Side-chain edits in a minibinder against a conserved Methanothermobacter protein

The target was a conserved protein from Methanothermobacter, or possibly one domain of it: MLSDDKAALYVTGDSLSERALENLMDVIDDRVELEVVNVLEKPWLARERGIIAIPTLERLNPGPERRVIGDLSDADALRRFLGI

The starting minibinder, which served as the first reference, was: MKINKEELRKLFIEKYKRYKEEAKSIPKFVITPQEEKEVLGYAIFFVLWYEYPDFPLEELKKEYKKFLEEIKKMD

Predicted structure:
């Protein structure tokens, strides 16, 4: 099955980023292609991709591309953001 | 060109003001005003780490902590 859903989560190893990743993983299923971008390992990506907050979740597909900031703790809002 | 501590301190504040303005257009999930300051500040830290690789990292961390204390006082 081909998945159209794609998202990126921009994180470091801090506790807020860990909470965001955990909350995201509780909501998505295998059909969402998730890229976890570790900004500590790739610091240039924050500038190159215009990331102004960590953590940030970016919905790449379905369009339009949208971003949200925070620990992603509201599961219902997160599902609505992702369209799942 | 090199950057000194005072220039770096001013740059943290300048970027924070710009990032705060840009963030008005981004939806935020269950985040307090103080948490918003911290998530913006953290992104600025990594951008400056990248832009000024010759500035010592331990000194950058010290200036970052001072910057965080300063923005706690800002609206």
């Amino acid at each position: 099955m081909l998945s159209d859903d794609k998202a990126a989560l921009y994180v470091t190893g801090d506790s807020l980023s860990e909470r965001a990743l955990e909350n995201l993983m509780d909501v998505i299923d295998d059909r969402v292609e998730l890229e976890v971008v570790n900004v500590l390992e790739k610091p240039w990506l924050a500038r190159e991709r215009g990331i102004i907050a960590i953590p940030t979740l970016e919905r790449l597909n379905p369009g339009p591309e949208r971003r949200v900031i925070g620990d992603l703790s509201d599961a219902d809002a997160l599902r609505r953001f992702l369209g799942i | 060109m090199k950057i000194n501590k005072e220039e770096l301190r001013k740059l943290f504040i300048e970027k924070y003001k710009r990032y705060k303005e840009e963030a008005k257009s981004i939806p935020k999930f269950v985040i307090t005003p103080q948490e918003e300051k911290e998530v913006l500040g953290y992104a600025i830290f990594f951008v400056l780490w990248y832009e000024y690789p010759d500035f010592p990292l331990e000194e950058l961390k010290k200036e970052y902590k001072k910057f965080l204390e300063e923005i706690k006082k800002m609206d």

All structures and binding outcomes described here were predicted by computation, and none was measured experimentally.

1. Once Y19L was made in helix 1 of the binder, the predicted interaction with the target was undermined. Y19 had rested against target I52, whereas the leucine mutant could not be placed on the target with confidence. Leucine is also hydrophobic, so the result suggested that the reach or flat face of the tyrosine ring mattered in covering I52. The starting design remained the reference.

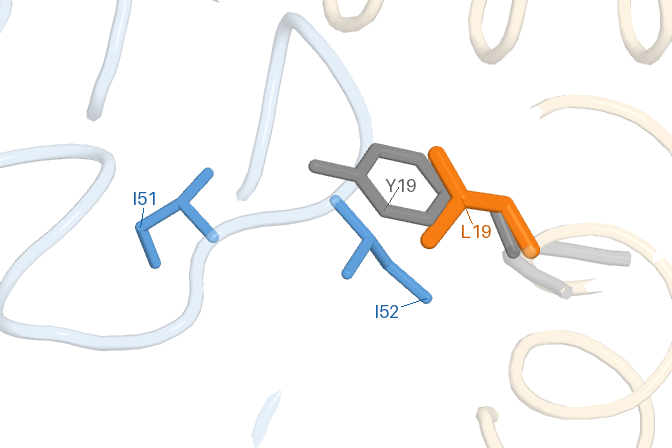
The binder edit Y19L beside target I51 and I52, with the old side chain in gray, the new one in orange and the target's residues in blue. The close-ups each come from a single predicted structure, whose polar contacts are dashed; the discussion ignores those that don't recur across predictions.

2. Carrying F29H, the modelled complex appeared less stable than the reference. F29, in the binder loop between helices 1 and 2, had lain against target V68, L72, A77, L78 and F81, while its backbone formed a hydrogen bond with that of target I69. The mutant gave no reliable bound structure. A polar imidazole ring was probably a poor match for so nonpolar a patch, and phenylalanine was retained.

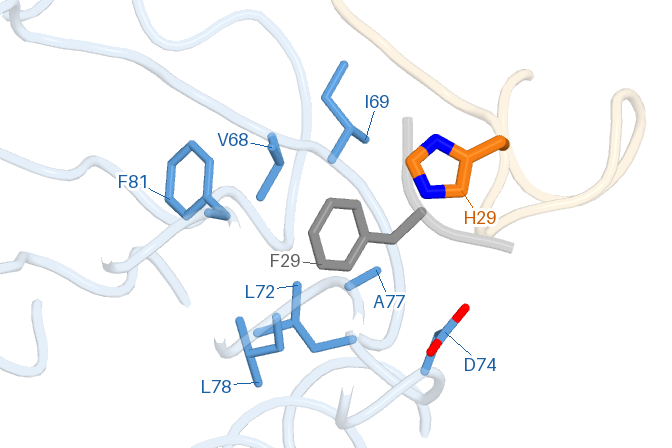
F29H, with the mutant laid onto the earlier design's pose, among target V68, I69, L72, D74, A77, L78 and F81.

3. The edit E22V, in binder helix 1, left predicted affinity for the target essentially as it was. Both glutamate and valine made contact with target I52. That contact apparently needed only some aliphatic surface, which either residue could supply, and did not depend on the negative charge. The edit was not carried forward.

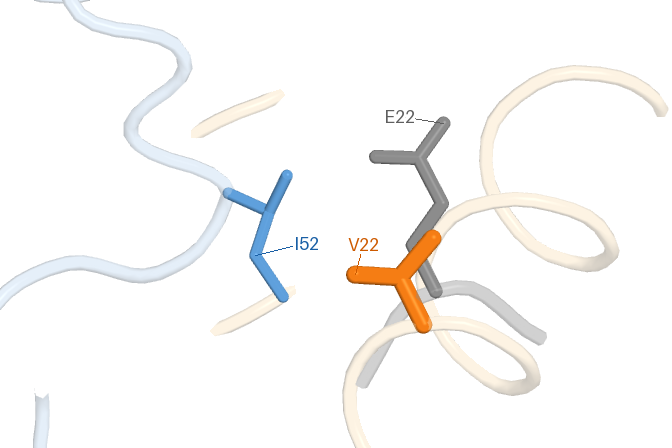
E22V next to target I52.

4. The E51W mutant was compared with the reference, and its predicted binding was judged worse. E51, in binder helix 2, had lain against target R47 and formed a salt bridge with it. With tryptophan, the binder's position on the target became uncertain. Loss of the charge pair was a plausible cause, although the bulk of the indole may also have contributed. Glutamate stayed.

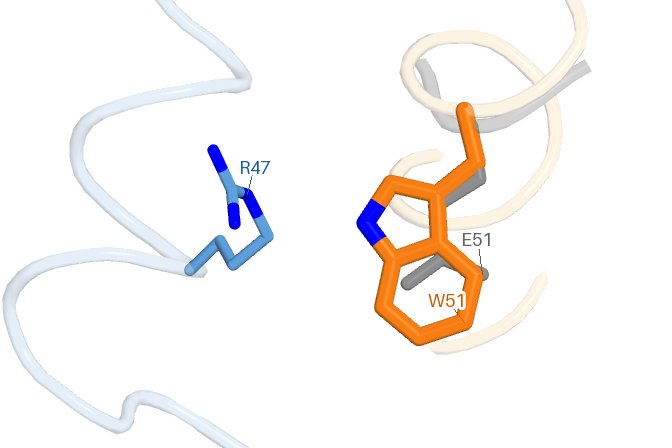
E51W next to target R47.

5. The predicted binding outcome for F46A, relative to the reference, was a large gain. F46, in binder helix 2, had touched target T12, V39, L40 and I54, of which alanine reached only V39. Elsewhere, binder E35 met target L16 and binder F45 met target L40, while binder E22, K28 and E51 lost their packing against target I52, I69 and R47, respectively. These scattered shifts suggested that the ring had been too large for its site and that removing it let the helix settle differently. A side chain with many neighbours may be crowding them. This mutant became the reference.

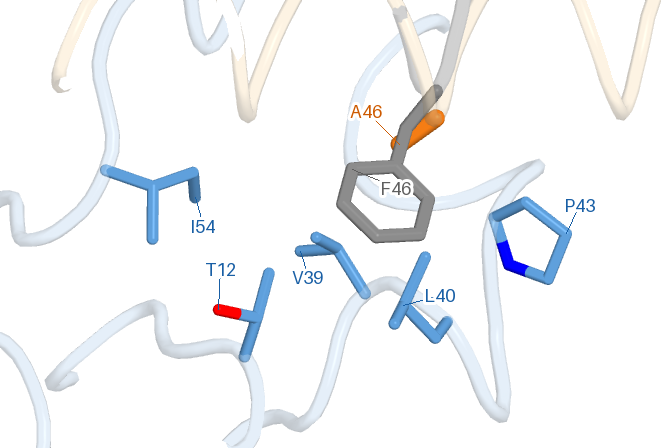
F46A with target T12, V39, L40, P43 and I54.

6. Once I31F was introduced into the binder loop, the computed interaction with the target was weakened. Isoleucine had rested on target G70, and phenylalanine touched both I69 and G70. The added contact did not explain the loss, though a rigid ring may have been hard to accommodate so near the target backbone. The edit was discarded.

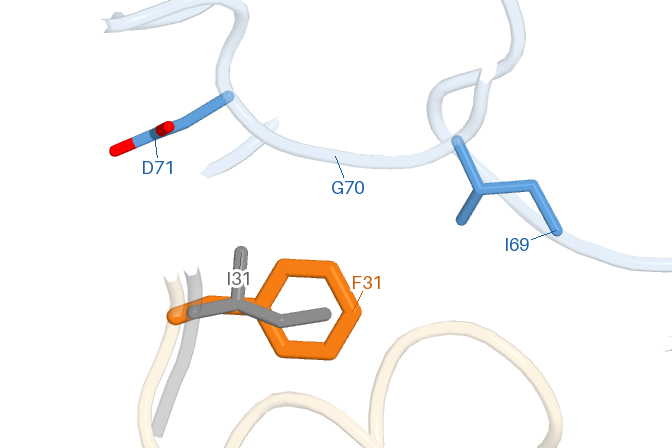
I31F beside target I69, G70 and D71.

7. The edit L40I, in binder helix 2, lowered predicted affinity for the target. Leucine and isoleucine each only grazed target I52 and A53, so the contacts offered no explanation. Isoleucine branches at its β carbon and is generally less favourable in a helix, which may have mattered here. The reference kept its leucine.

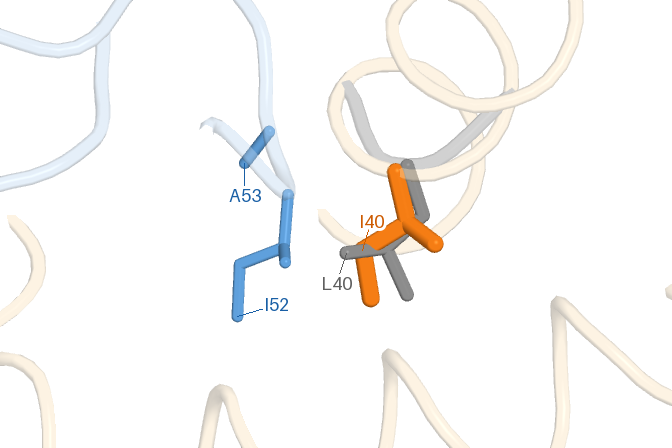
The binder edit L40I near target I52 and A53.

8. When the F29W mutant was assessed against the reference, its predicted binding was judged about equivalent. Tryptophan kept this loop position's contacts with target V68, A77 and L78 and its backbone hydrogen bond to I69, but exchanged target L72 for F81. Binder K28 also came to rest on target I69. The patch seemed to tolerate a larger, mostly nonpolar ring without rewarding it, and the reference was unchanged.

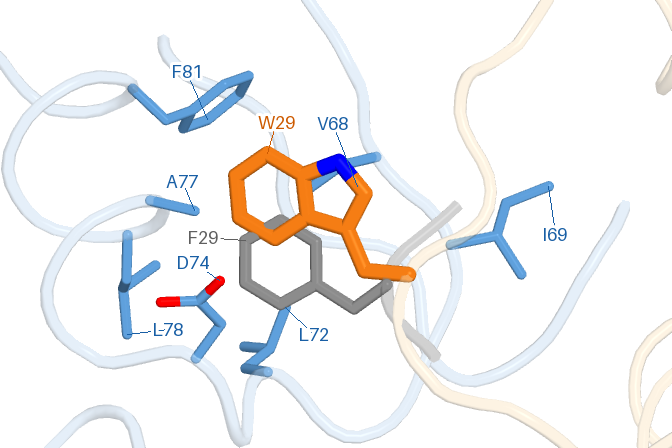
F29W among target V68, I69, L72, D74, A77, L78 and F81.

9. For K28S, the computed binding outcome against the reference was a loss. Lysine, in the binder loop, had only brushed target I69, whereas serine sat against it, and binder E51 regained its packing on target R47. However, binder I31 lost its contact with target G70, and binder V39 lost its contact with target I69. The edit may have shifted the loop, gaining a local contact at the expense of the surrounding fit. Lysine was retained.

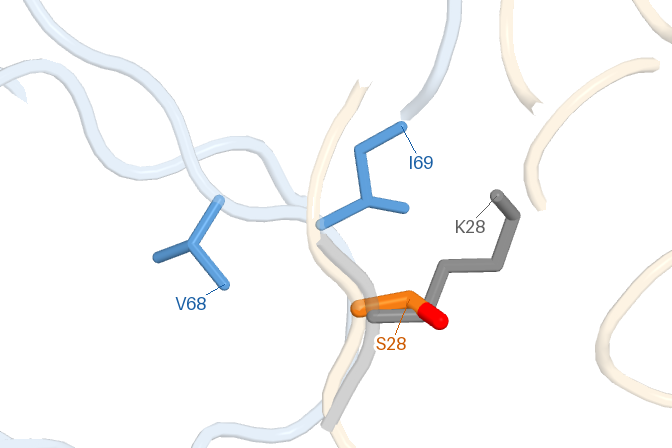
K28S beside target V68 and I69.

10. Once V30G was made in the binder loop, the predicted interaction with the target was strengthened. Neither valine nor glycine had more than marginal contact with target D71 and S73, but the neighbouring binder residue, F29, gained a hydrogen bond between its backbone and that of target D71. Glycine can adopt backbone angles that are unfavourable for valine, and this freedom probably allowed the bond to form. The mutant, carrying F46A and V30G, became the reference.

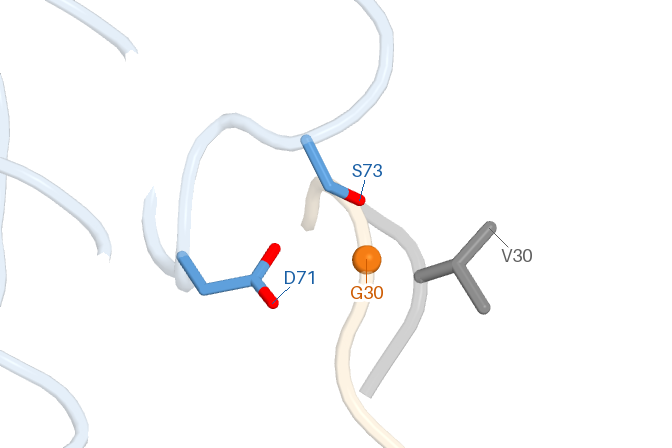
V30G near target D71 and S73.

11. Carrying I31V, the modelled complex appeared about as stable as the reference. In the reference loop, isoleucine touched target L16 and G70. Valine touched target I69 instead, and binder F29 gained a backbone hydrogen bond with target L72. The gains and losses appeared to balance with this smaller branched residue, and the edit was not adopted.

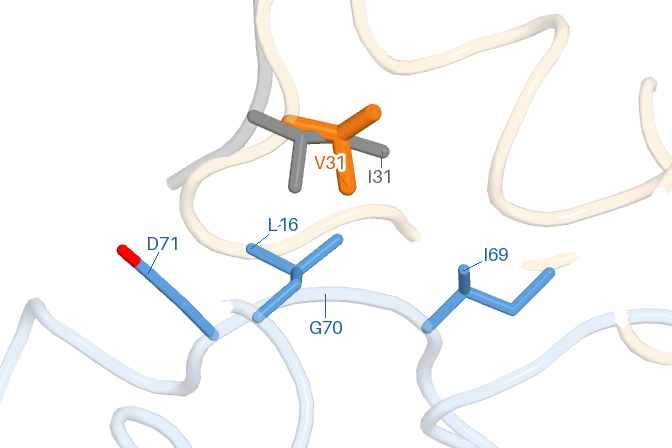
I31V with target L16, I69, G70 and D71.

12. The edit Y42F, in binder helix 2, left expected affinity much as it was. Both rings lay against target D14 and I54. Since the two residues differ only by a hydroxyl group, that group seemed to contribute little, despite the nearby aspartate. Tyrosine remained in the reference.

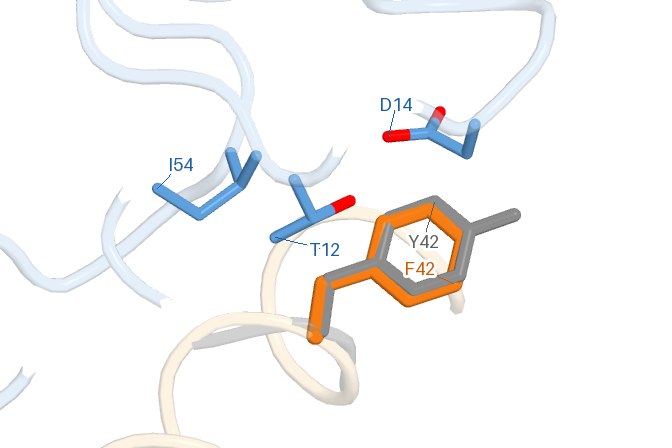
Y42F beside target T12, D14 and I54.

13. The Y42R mutant was set against the reference, and its predicted binding was judged better. Arginine preserved the packing against target D14 and I54, and added a salt bridge to D14 and a hydrogen bond to the backbone of I54. Binder E22 and L40 gained contacts with target I52 and A53, respectively, while binder A46 lost its contact with target V39. Arginine probably suited the site because its long stem could pack as the rings had, while its charged tip engaged polar partners. The edit joined F46A and V30G in the reference.

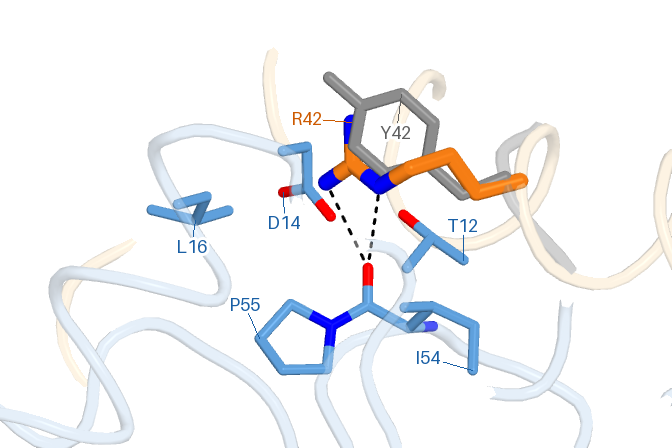
Y42R with target T12, D14, L16, I54 and P55.

14. With the reference as the point of comparison, the predicted binding outcome for F29M was a gain. Methionine kept the loop's contacts with target V68, L72, A77 and L78 and its backbone hydrogen bonds to I69 and D71, and it also reached target D74. Binder I31 gained packing on target I69, while binder P27 lost its packing on target V68. Taken with the histidine and tryptophan mutants, this suggested that the patch preferred nonpolar side chains and that a flexible one fitted it better than a rigid ring, although those mutants had been made in earlier backgrounds. F29M was carried forward.

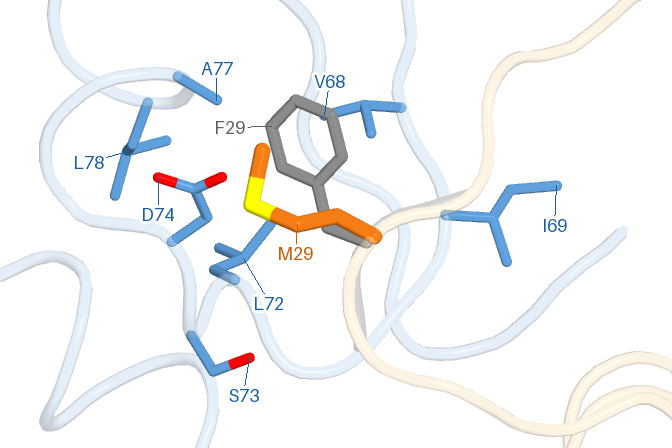
F29M among target V68, I69, L72, S73, D74, A77 and L78.

15. Once W49V was made in binder helix 2, the predicted interaction with the target was preserved at about the level of the reference. Tryptophan had leaned on target L40, whereas valine made no persistent contact with the target. The tryptophan contact therefore seemed to add little, despite the size of the side chain. The reference was unchanged.

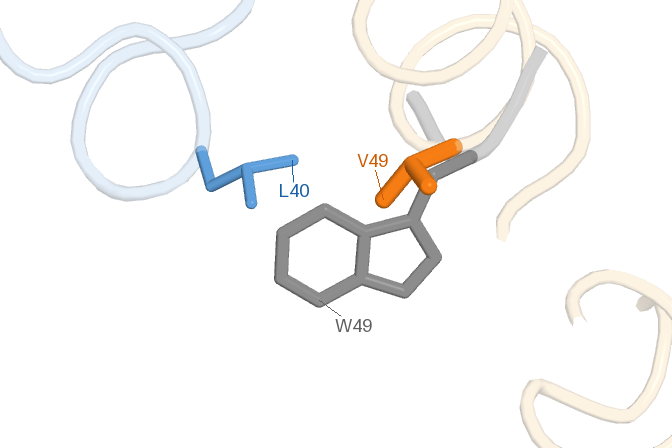
W49V near target L40.

16. Carrying W49K, the modelled complex appeared roughly as stable as the reference. Lysine only skimmed target L40, against which tryptophan had packed. Tolerance of both a small nonpolar residue and a long charged one suggested that binder position 49 lay at the permissive rim of the interface. Tryptophan was retained.

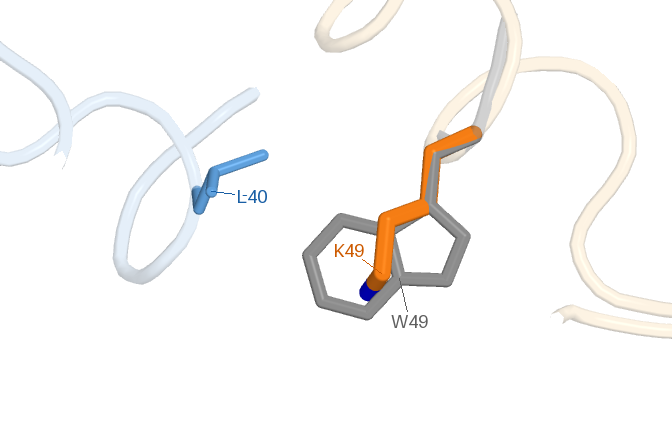
W49K near target L40.

The best design overall combined V30G, F29M, Y42R and F46A. It was predicted to bind far better than the starting design, and its interface was modelled with confidence. Its sequence was: MKINKEELRKLFIEKYKRYKEEAKSIPKMGITPQEEKEVLGRAIFAVLWYEYPDFPLEELKKEYKKFLEEIKKMD

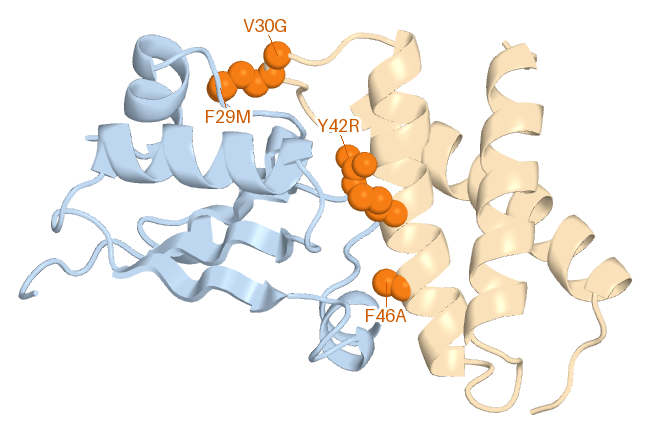
The whole final complex, with the target in pale blue, the binder in pale orange and the side chains that differ from the start as orange spheres.

Overall, the predictions favoured a binder that laid a loop along the target strand at R67 to I69 and a helix across target I52 to I54. In the loop, binder I26 and I31 supplied aliphatic packing, while the backbone of P27 bonded to target I69 and that of M29 to target I69 and D71. Binder position 29 did best with a flexible nonpolar side chain against target V68, L72, A77 and L78, and position 30 did better with glycine than with valine.

In helix 2, binder V39 and A43 provided compact packing around target A53, with a backbone hydrogen bond from binder V39 to target I54, and binder Y50 covered target P43, W44 and R47. The predictions strongly favoured a small side chain at binder position 46, which touched target V39 in the final model. They also favoured arginine at 42 opposite target D14, glutamate at 51 opposite target R47 and, in helix 1, tyrosine at 19 against target I52. Binder positions 22 and 49 tolerated the replacements tried.

The choices that lowered predicted binding were a bulky ring at binder position 31, 46 or 51, a polar ring at 29, leucine at 19, serine at 28 and isoleucine at 40. Against this target, the predictions favoured close fit, backbone pairing and matched charges over added side-chain bulk.